The target is a glyoxalase-like domain protein from Rhodobacterales.

Target sequence: MARITGIDGIFLRAHGPDALTGWYRRHPGVVPSRPGPQHQEAGPTAVSVFAEDDAYWPADRHWMLNLRTDDIDGLLAHLSAAGIEARTDPAWDAQGIGRFARIHDPEGTPIELREPPAA

Starting nanobody, numbered sequentially along the chain: QVQLVESGGGLVQAGGSLRLSCAASGSTSRIVGMGWYRQAPGKQRELVAVIMRGGFAFYADSVEGRSTISSDNAKNTVYLQLSSLKPEDTAVYYCNAAVGASEDEGPGKVYWGQGTQVTVSS

Structure prediction before any mutation:
């Protein structure tokens, strides 16, 4: 039986596509420095559907990226050094499913960062 | 402020099923996830399942295939369906809710219920 084996790409609209591409390359690191596809490490991917007016992120964005990291403290230190504000909350981290942070790209688009619990 | 009321515990024979409920009230709009945990006598409290806002769920390995966590957003209630119960599932089961920070209530906080006893007899 045919099946979907994964998410192959994410496409964003931007006011400044070149600047935004460079930002994603430098800071979360999801755009590769060289042309070509980024190879992802194996891991589960959540696909969740929220009500259109749910307040988990601003309703004027139809979807929100959740990005997996192996070292959220190191990533937050890099972001802080680059002047990128990150929001954290002890309650987000207290349920045993990982550590979380929220940032925004330069055009105001929210991004959730998660370090899964150690295996 | 969030209050959690657990129900549905009790005595059940091995191989049986139970459905635990956790109803949240108060400032529920900032709940980002709700979870079930259990503590057997003499053991540390352990994760059973968590359901995130948006319906995404995580399960501990020990109950995978034997449990389902679900939510009813209209009632602010989370359910844990336990099946194929074994005597080693005997524990006090606790619900929690993670509530994000707000200007009015300060940093985020986790609220816990009082627990409901599940006893599985052989």
């Amino acid at each position: 039986m045919a099946r979907i084996t994964g998410i192959d790409g994410i496409f964003l609209r931007a006011h400044g596509p070149d600047a935004l591409t460079g930002w994603y390359r430098r800071h979360p690191g999801v755009v590769p420095s060289r042309p070509g596809p980024q190879h992802q490490e194996a891991g589960p991917t959540a696909v969740s559907v929220f009500a259109e007016d749910d307040a988990y992120w601003p309703a004027d964005r139809h979807w929100m990226l959740n990005l997996r990291t192996d070292d959220i403290d190191g990533l937050l230190a890099h972001l802080s050094a680059a002047g990128i504000e990150a929001r954290t909350d002890p309650a987000w981290d207290a349920q045993g499913i990982g550590r979380f942070a929220r940032i925004h790209d330069p055009e105001g688009t929210p991004i959730e960062l998660r370090e899964p619990p150690a295996a | 402020q969030v209050q959690l009321v657990e129900s549905g515990g009790g005595l059940v024979q091995a191989g049986g099923s139970l459905r635990l409920s956790c109803a949240a009230s108060g400032s529920t709009s900032r709940i980002v996830g709700m979870g079930w945990y259990r503590q057997a006598p003499g053991k540390q409290r352990e994760l059973v399942a968590v359901i995130m806002r948006g319906g995404f769920a995580f399960y501990a390995d020990s109950v995978e295939g034997r449990s389902t966590i679900s939510s009813d957003n209209a009632k602010n209630t989370v359910y844990l369906q336990l099946s194929s119960l074994k005597p080693e599932d005997t524990a006090v089961y606790y619900c929690n809710a993670a509530v994000g920070a707000s200007e009015d209530e300060g940093p985020g906080k986790v609220y816990w219920g009082q627990g409901t006893q599940v006893t599985v007899s052989s």

All structures here are predicted, and every verdict on binding is computed from them rather than measured.

## Variant 1: A101→I

The swap A101→I, in the binder's CDR3, gives a predicted loss. Alanine hydrogen-bonds through its backbone to target D89. Isoleucine keeps that bond and adds packing against D89, so the contacts do not explain the result. The starting design remains the incumbent, the best so far.

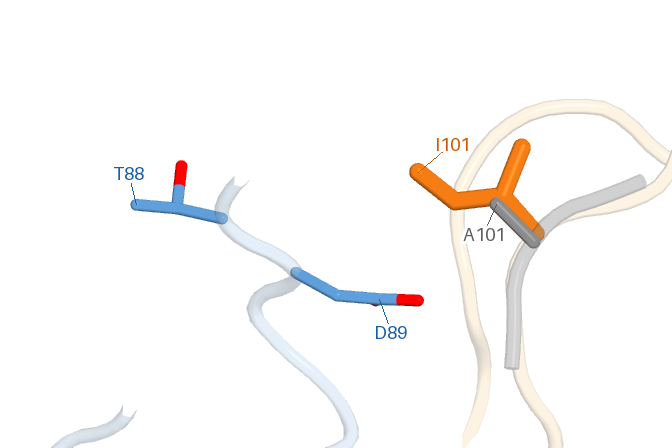
A101→I beside target T88 and D89, with the old side chain gray, the new one orange and target residues blue. Each close-up shows one of several predicted models, with close polar atoms joined by dashes; the text counts only contacts that most of the models share.

## Variant 2: G108→L and K109→L

Together, G108→L and K109→L in CDR3 bring a large predicted loss. In the incumbent, the G108 backbone hydrogen-bonds to target D89, while K109 only grazes target A91. The variant cannot be placed reliably on the target, so its contacts are unknown.

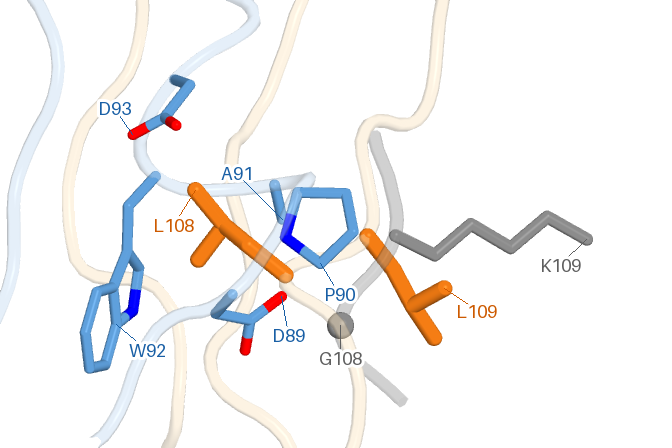
G108→L and K109→L overlaid on the incumbent's pose, near target D89, A91 and W92.

## Variant 3: G35→D and R53→K

A large predicted loss follows G35→D in CDR1 with R53→K in CDR2. Binder R53 lies against target F50 and Y56 and forms a salt bridge with target D54; binder G35 brushes target Q95. No dependable pose emerges. Lysine keeps the charge but may miss arginine's flat packing surface, or aspartate may crowd Q95.

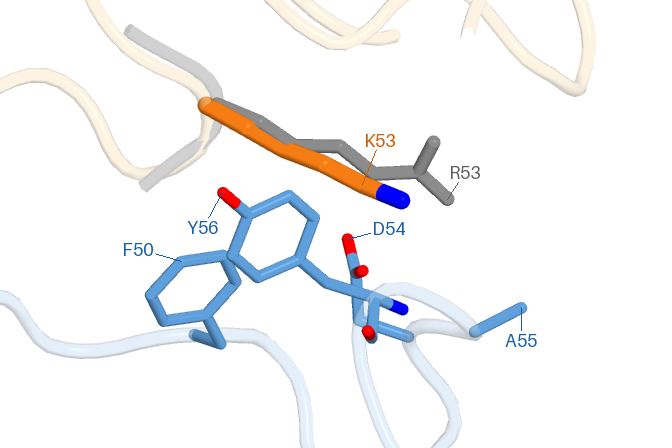
R53→K overlaid on the incumbent's pose, near target F50, D54 and Y56.

## Variant 4: F58→D and V110→M

Pairing F58→D in CDR2 with V110→M in CDR3 yields a predicted loss. The F58 ring rests on target I97 and R114, and V110 on target A91. The new arrangement is uncertain. Losing the ring plausibly hurts, but methionine may contribute too.

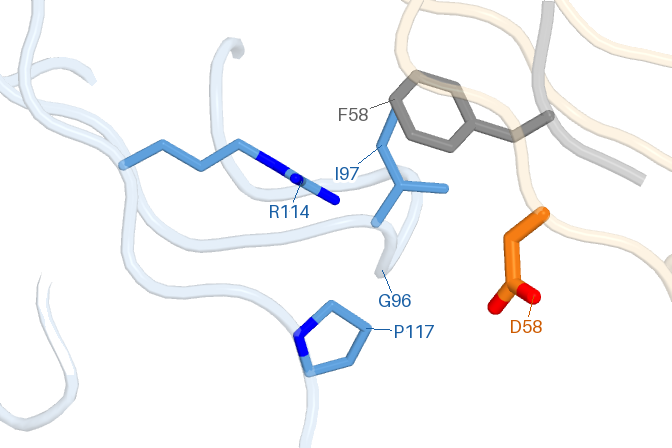
F58→D beside target I97, R114 and P117.

## Variant 5: G108→A

On its own, G108→A causes a large predicted loss. Glycine's backbone bond to target D89 gives way to a complex too uncertain to read. Since one added methyl group is enough, the loop probably needs glycine's small size or its unusual backbone angles, which could also account for variant 2.

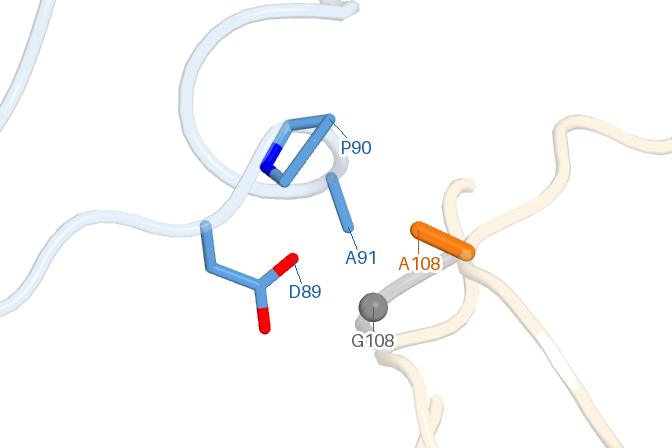
G108→A beside target D89, P90 and A91.

## Variant 6: V50→P

The CDR2 swap V50→P produces a large predicted loss. Valine sits against target Q95 and I97, whereas the proline variant has no trustworthy placement. Proline lacks a backbone amide hydrogen and may distort the strand as well as disturb this packing.

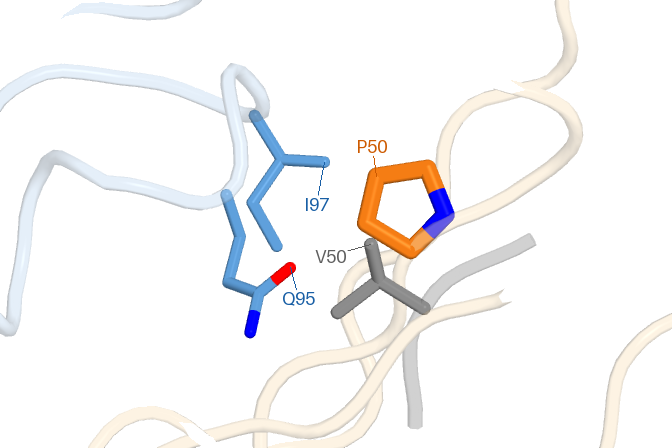
V50→P beside target Q95 and I97.

## Variant 7: A98→S and G108→L

With A98→S and G108→L in CDR3, the predicted loss is large. Binder A98 nestles against target A91 and Q95, and G108 bonds to target D89; the variant's contacts cannot be assigned. Removing the glycine may suffice, as in variant 5, so little can be concluded about serine.

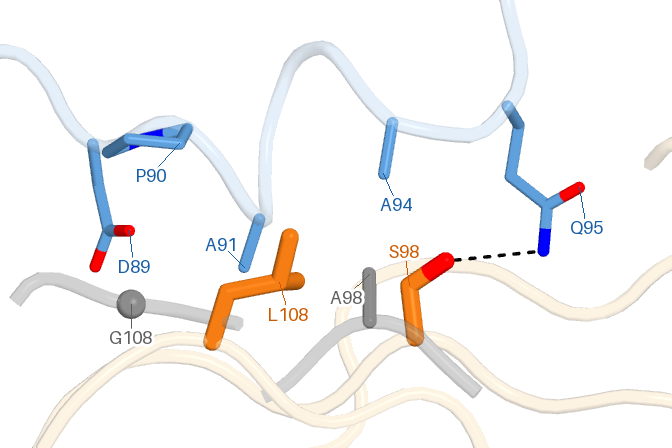
A98→S and G108→L near target D89, A91 and Q95.

## Variant 8: F58→N and V110→W

Combining F58→N with V110→W leads to a large predicted loss. The ring that covers target I97 and R114 is removed, and a much bulkier residue replaces the valine on target A91. Lost packing and crowding are both plausible, but there is no reliable pose to check.

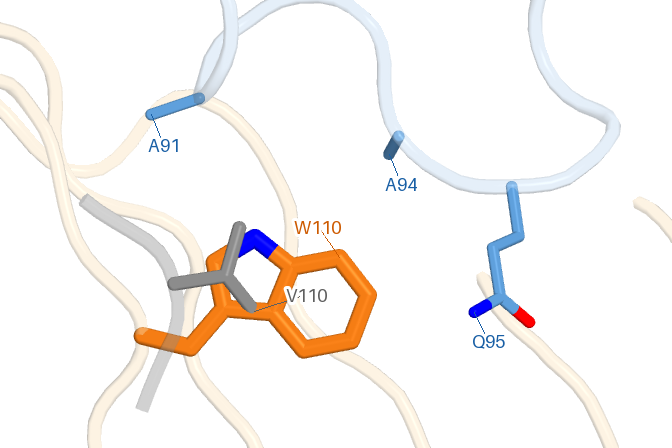
V110→W beside target A91, A94 and Q95.

## Variant 9: M52→R

The CDR2 swap M52→R gives a predicted gain. Methionine packs only against target I97. Arginine keeps that contact, reaches target F100 and hydrogen-bonds to target Y56. Its long aliphatic stem and polar tip seem to suit a site that mixes hydrophobic and polar groups. This variant becomes the incumbent.

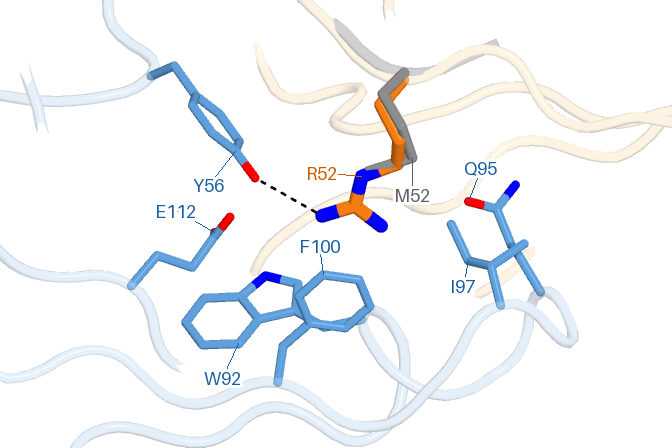
M52→R among target Y56, I97, F100 and E112.

## Variant 10: R52→M and F56→Y

Making R52→M and F56→Y in CDR2 results in a large predicted loss. Binder position 52 falls back to touching just target I97, and binder R53 loses its packing on target Y56. The new tyrosine retains phenylalanine's contact with target A46 and adds target S48. Undoing the arginine probably explains part of the loss, though tyrosine may add to it.

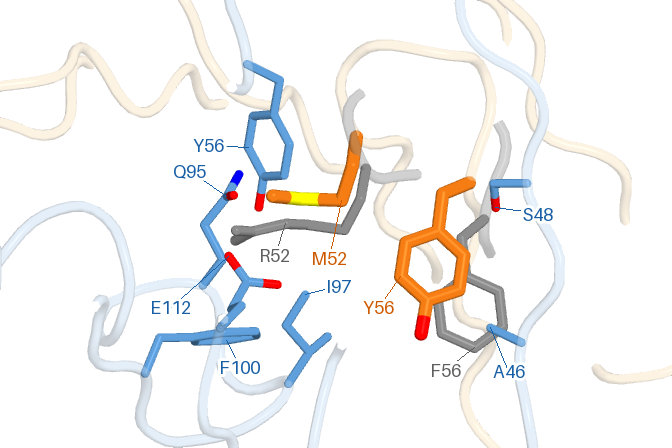
R52→M and F56→Y near target A46, S48, Y56, I97 and F100.

## Variant 11: V110→T

A predicted loss comes from V110→T alone. Valine packs against target A91, while the similarly shaped threonine only skims A91 and A94, suggesting that this spot prefers a methyl to a hydroxyl. New contacts elsewhere do not compensate: binder R52 forms a salt bridge with target E112, and binder F56 and F58 reach target R114 and P117, respectively.

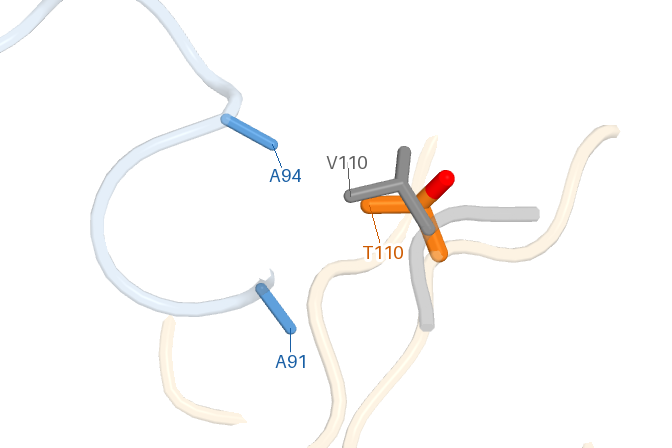
V110→T beside target A91 and A94.

## Variant 12: G54→M and V110→L

The pair G54→M in CDR2 and V110→L in CDR3 incurs a large predicted loss. Glycine lightly touches target S48, V49 and F50, whereas methionine lies against target Y56 and F100. Leucine trades target A91 for A94 and Q95. Binder F56 and F58 gain contacts, but framework Y37 stops packing on target Q95. The added bulk may unsettle the fit there, though neither swap is isolated.

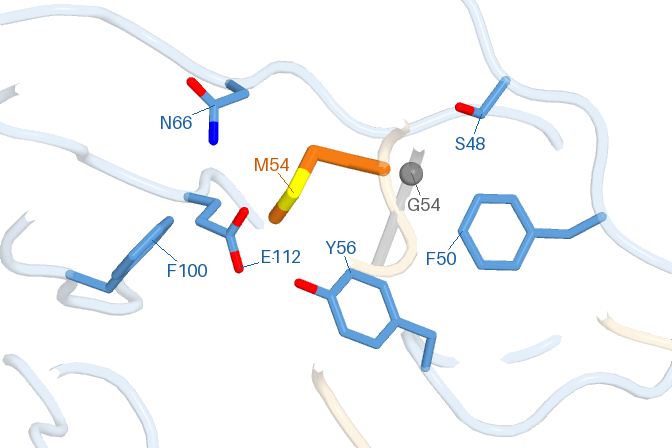
G54→M near target F50, Y56 and F100, with the old binder overlaid on the new pose.

## Variant 13: N96→S and G100→V

For N96→S with G100→V, both in CDR3, the outcome is a predicted loss. Valine packs against target D89 and W92, which glycine hardly reaches. However, the shorter serine gives up asparagine's hydrogen bond to target Q95, and binder V110 loses its packing on target A91. These lost contacts may outweigh the new ones.

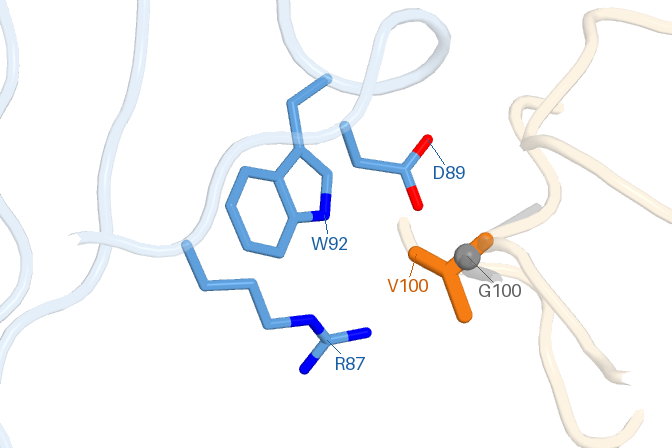
G100→V beside target R87, D89 and W92.

## Variant 14: G54→R and G108→D

Swapping G54→R and G108→D brings a large predicted loss. Arginine turns glycine's faint contacts into packing on target F50 and a salt bridge with target D54, and the binder's G55 backbone bonds to target S48. Binder G108 only brushes target D89 and A91 in this incumbent, and aspartate holds no steady contact. Binder V32, Y37 and V110 all lose packing, suggesting that the wider fit suffers.

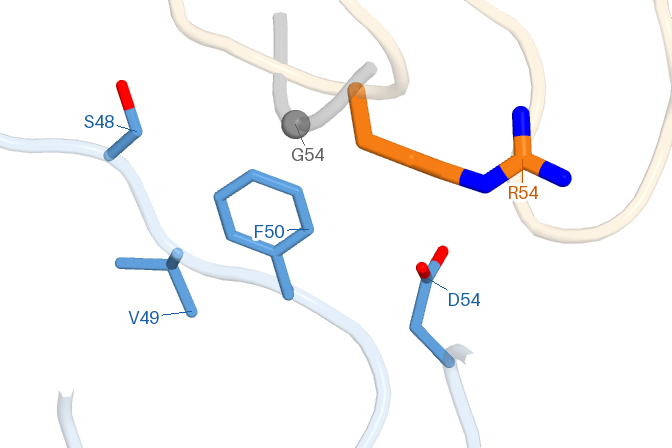
G54→R beside target S48, F50 and D54.

## Variant 15: F56→E and K109→Q

Together, F56→E in CDR2 and K109→Q in CDR3 yield a predicted gain. Glutamate rests on target A46 as phenylalanine does, and glutamine, like lysine, grazes target A91. Elsewhere, binder R52 gains a salt bridge with target E112. That may help, but it also appears in variant 11, so the contacts do not fully explain the gain. Neither swap can be credited alone, and both enter the incumbent.

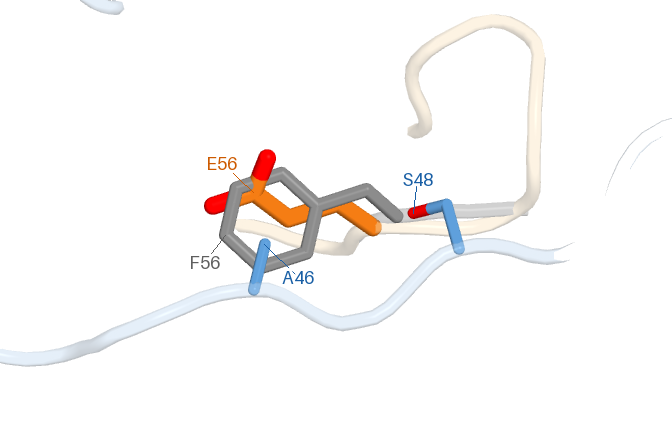
F56→E beside target A46 and S48.

## Variant 16: V50→K

The swap V50→K ends in a large predicted loss. Valine fits against target Q95 and I97, while lysine leaves no credible pose. A long, charged chain is probably hard to bury there. Taken with proline, this suggests that the position needs valine's compact, nonpolar, strand-friendly shape.

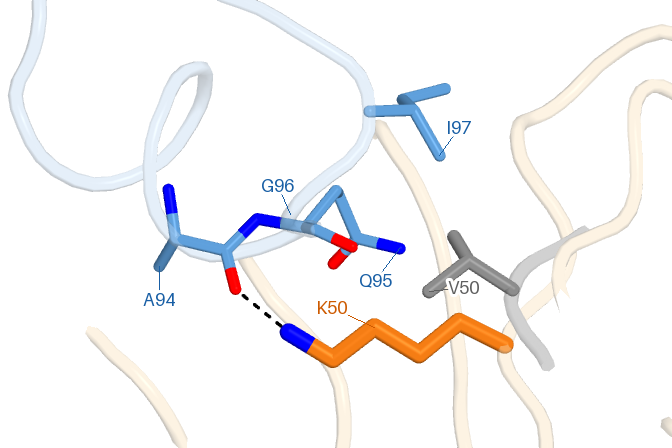
V50→K beside target Q95, G96 and I97.

## What the predictions favor

The best design is variant 15, which carries M52→R, F56→E and K109→Q. It shows a large predicted gain over the start, with a confidently modelled interface.

Final sequence: QVQLVESGGGLVQAGGSLRLSCAASGSTSRIVGMGWYRQAPGKQRELVAVIRRGGEAFYADSVEGRSTISSDNAKNTVYLQLSSLKPEDTAVYYCNAAVGASEDEGPGQVYWGQGTQVTVSS

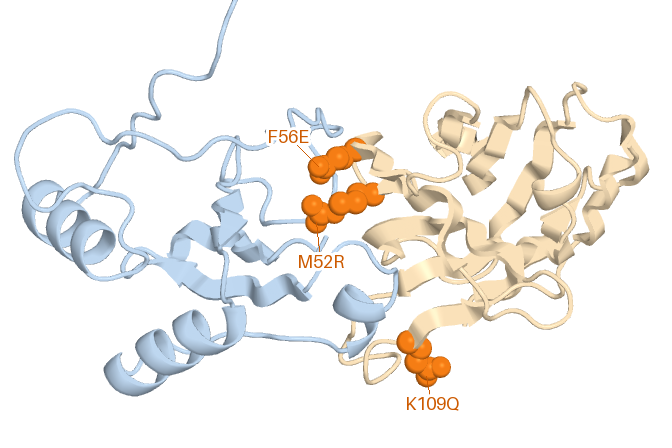
The final complex, with the target pale blue, the binder pale orange and the side chains from M52→R, F56→E and K109→Q as orange spheres.

The predictions favor a binder that surrounds target Q95, with hydrogen bonds from Y37, N96 and the G33 backbone, and compact packing from V50 and A98. Nearby, binder L47 meets target G96, and the ring of binder F58 covers target I97 and R114.

They also favor two arginines in CDR2, each combining aromatic neighbors with an acidic partner. Binder R52 engages target Y56, I97, F100 and E112, while R53 engages target F50, Y56 and D54. In CDR3, they prefer glycine at 108, valine at 110 against target A91, and alanine over isoleucine at 101 beside target D89. Binder E56 and Q109 are supported only as a pair.

The clearest things to avoid in the modelled binder are replacing G108, putting proline or lysine at 50, and making 110 polar. Bulk at 54, small polar residues at 58 and a shorter side chain at 96 also look unfavorable, though only in combined swaps. Extra local contacts often accompany a predicted loss, particularly when existing packing slips elsewhere.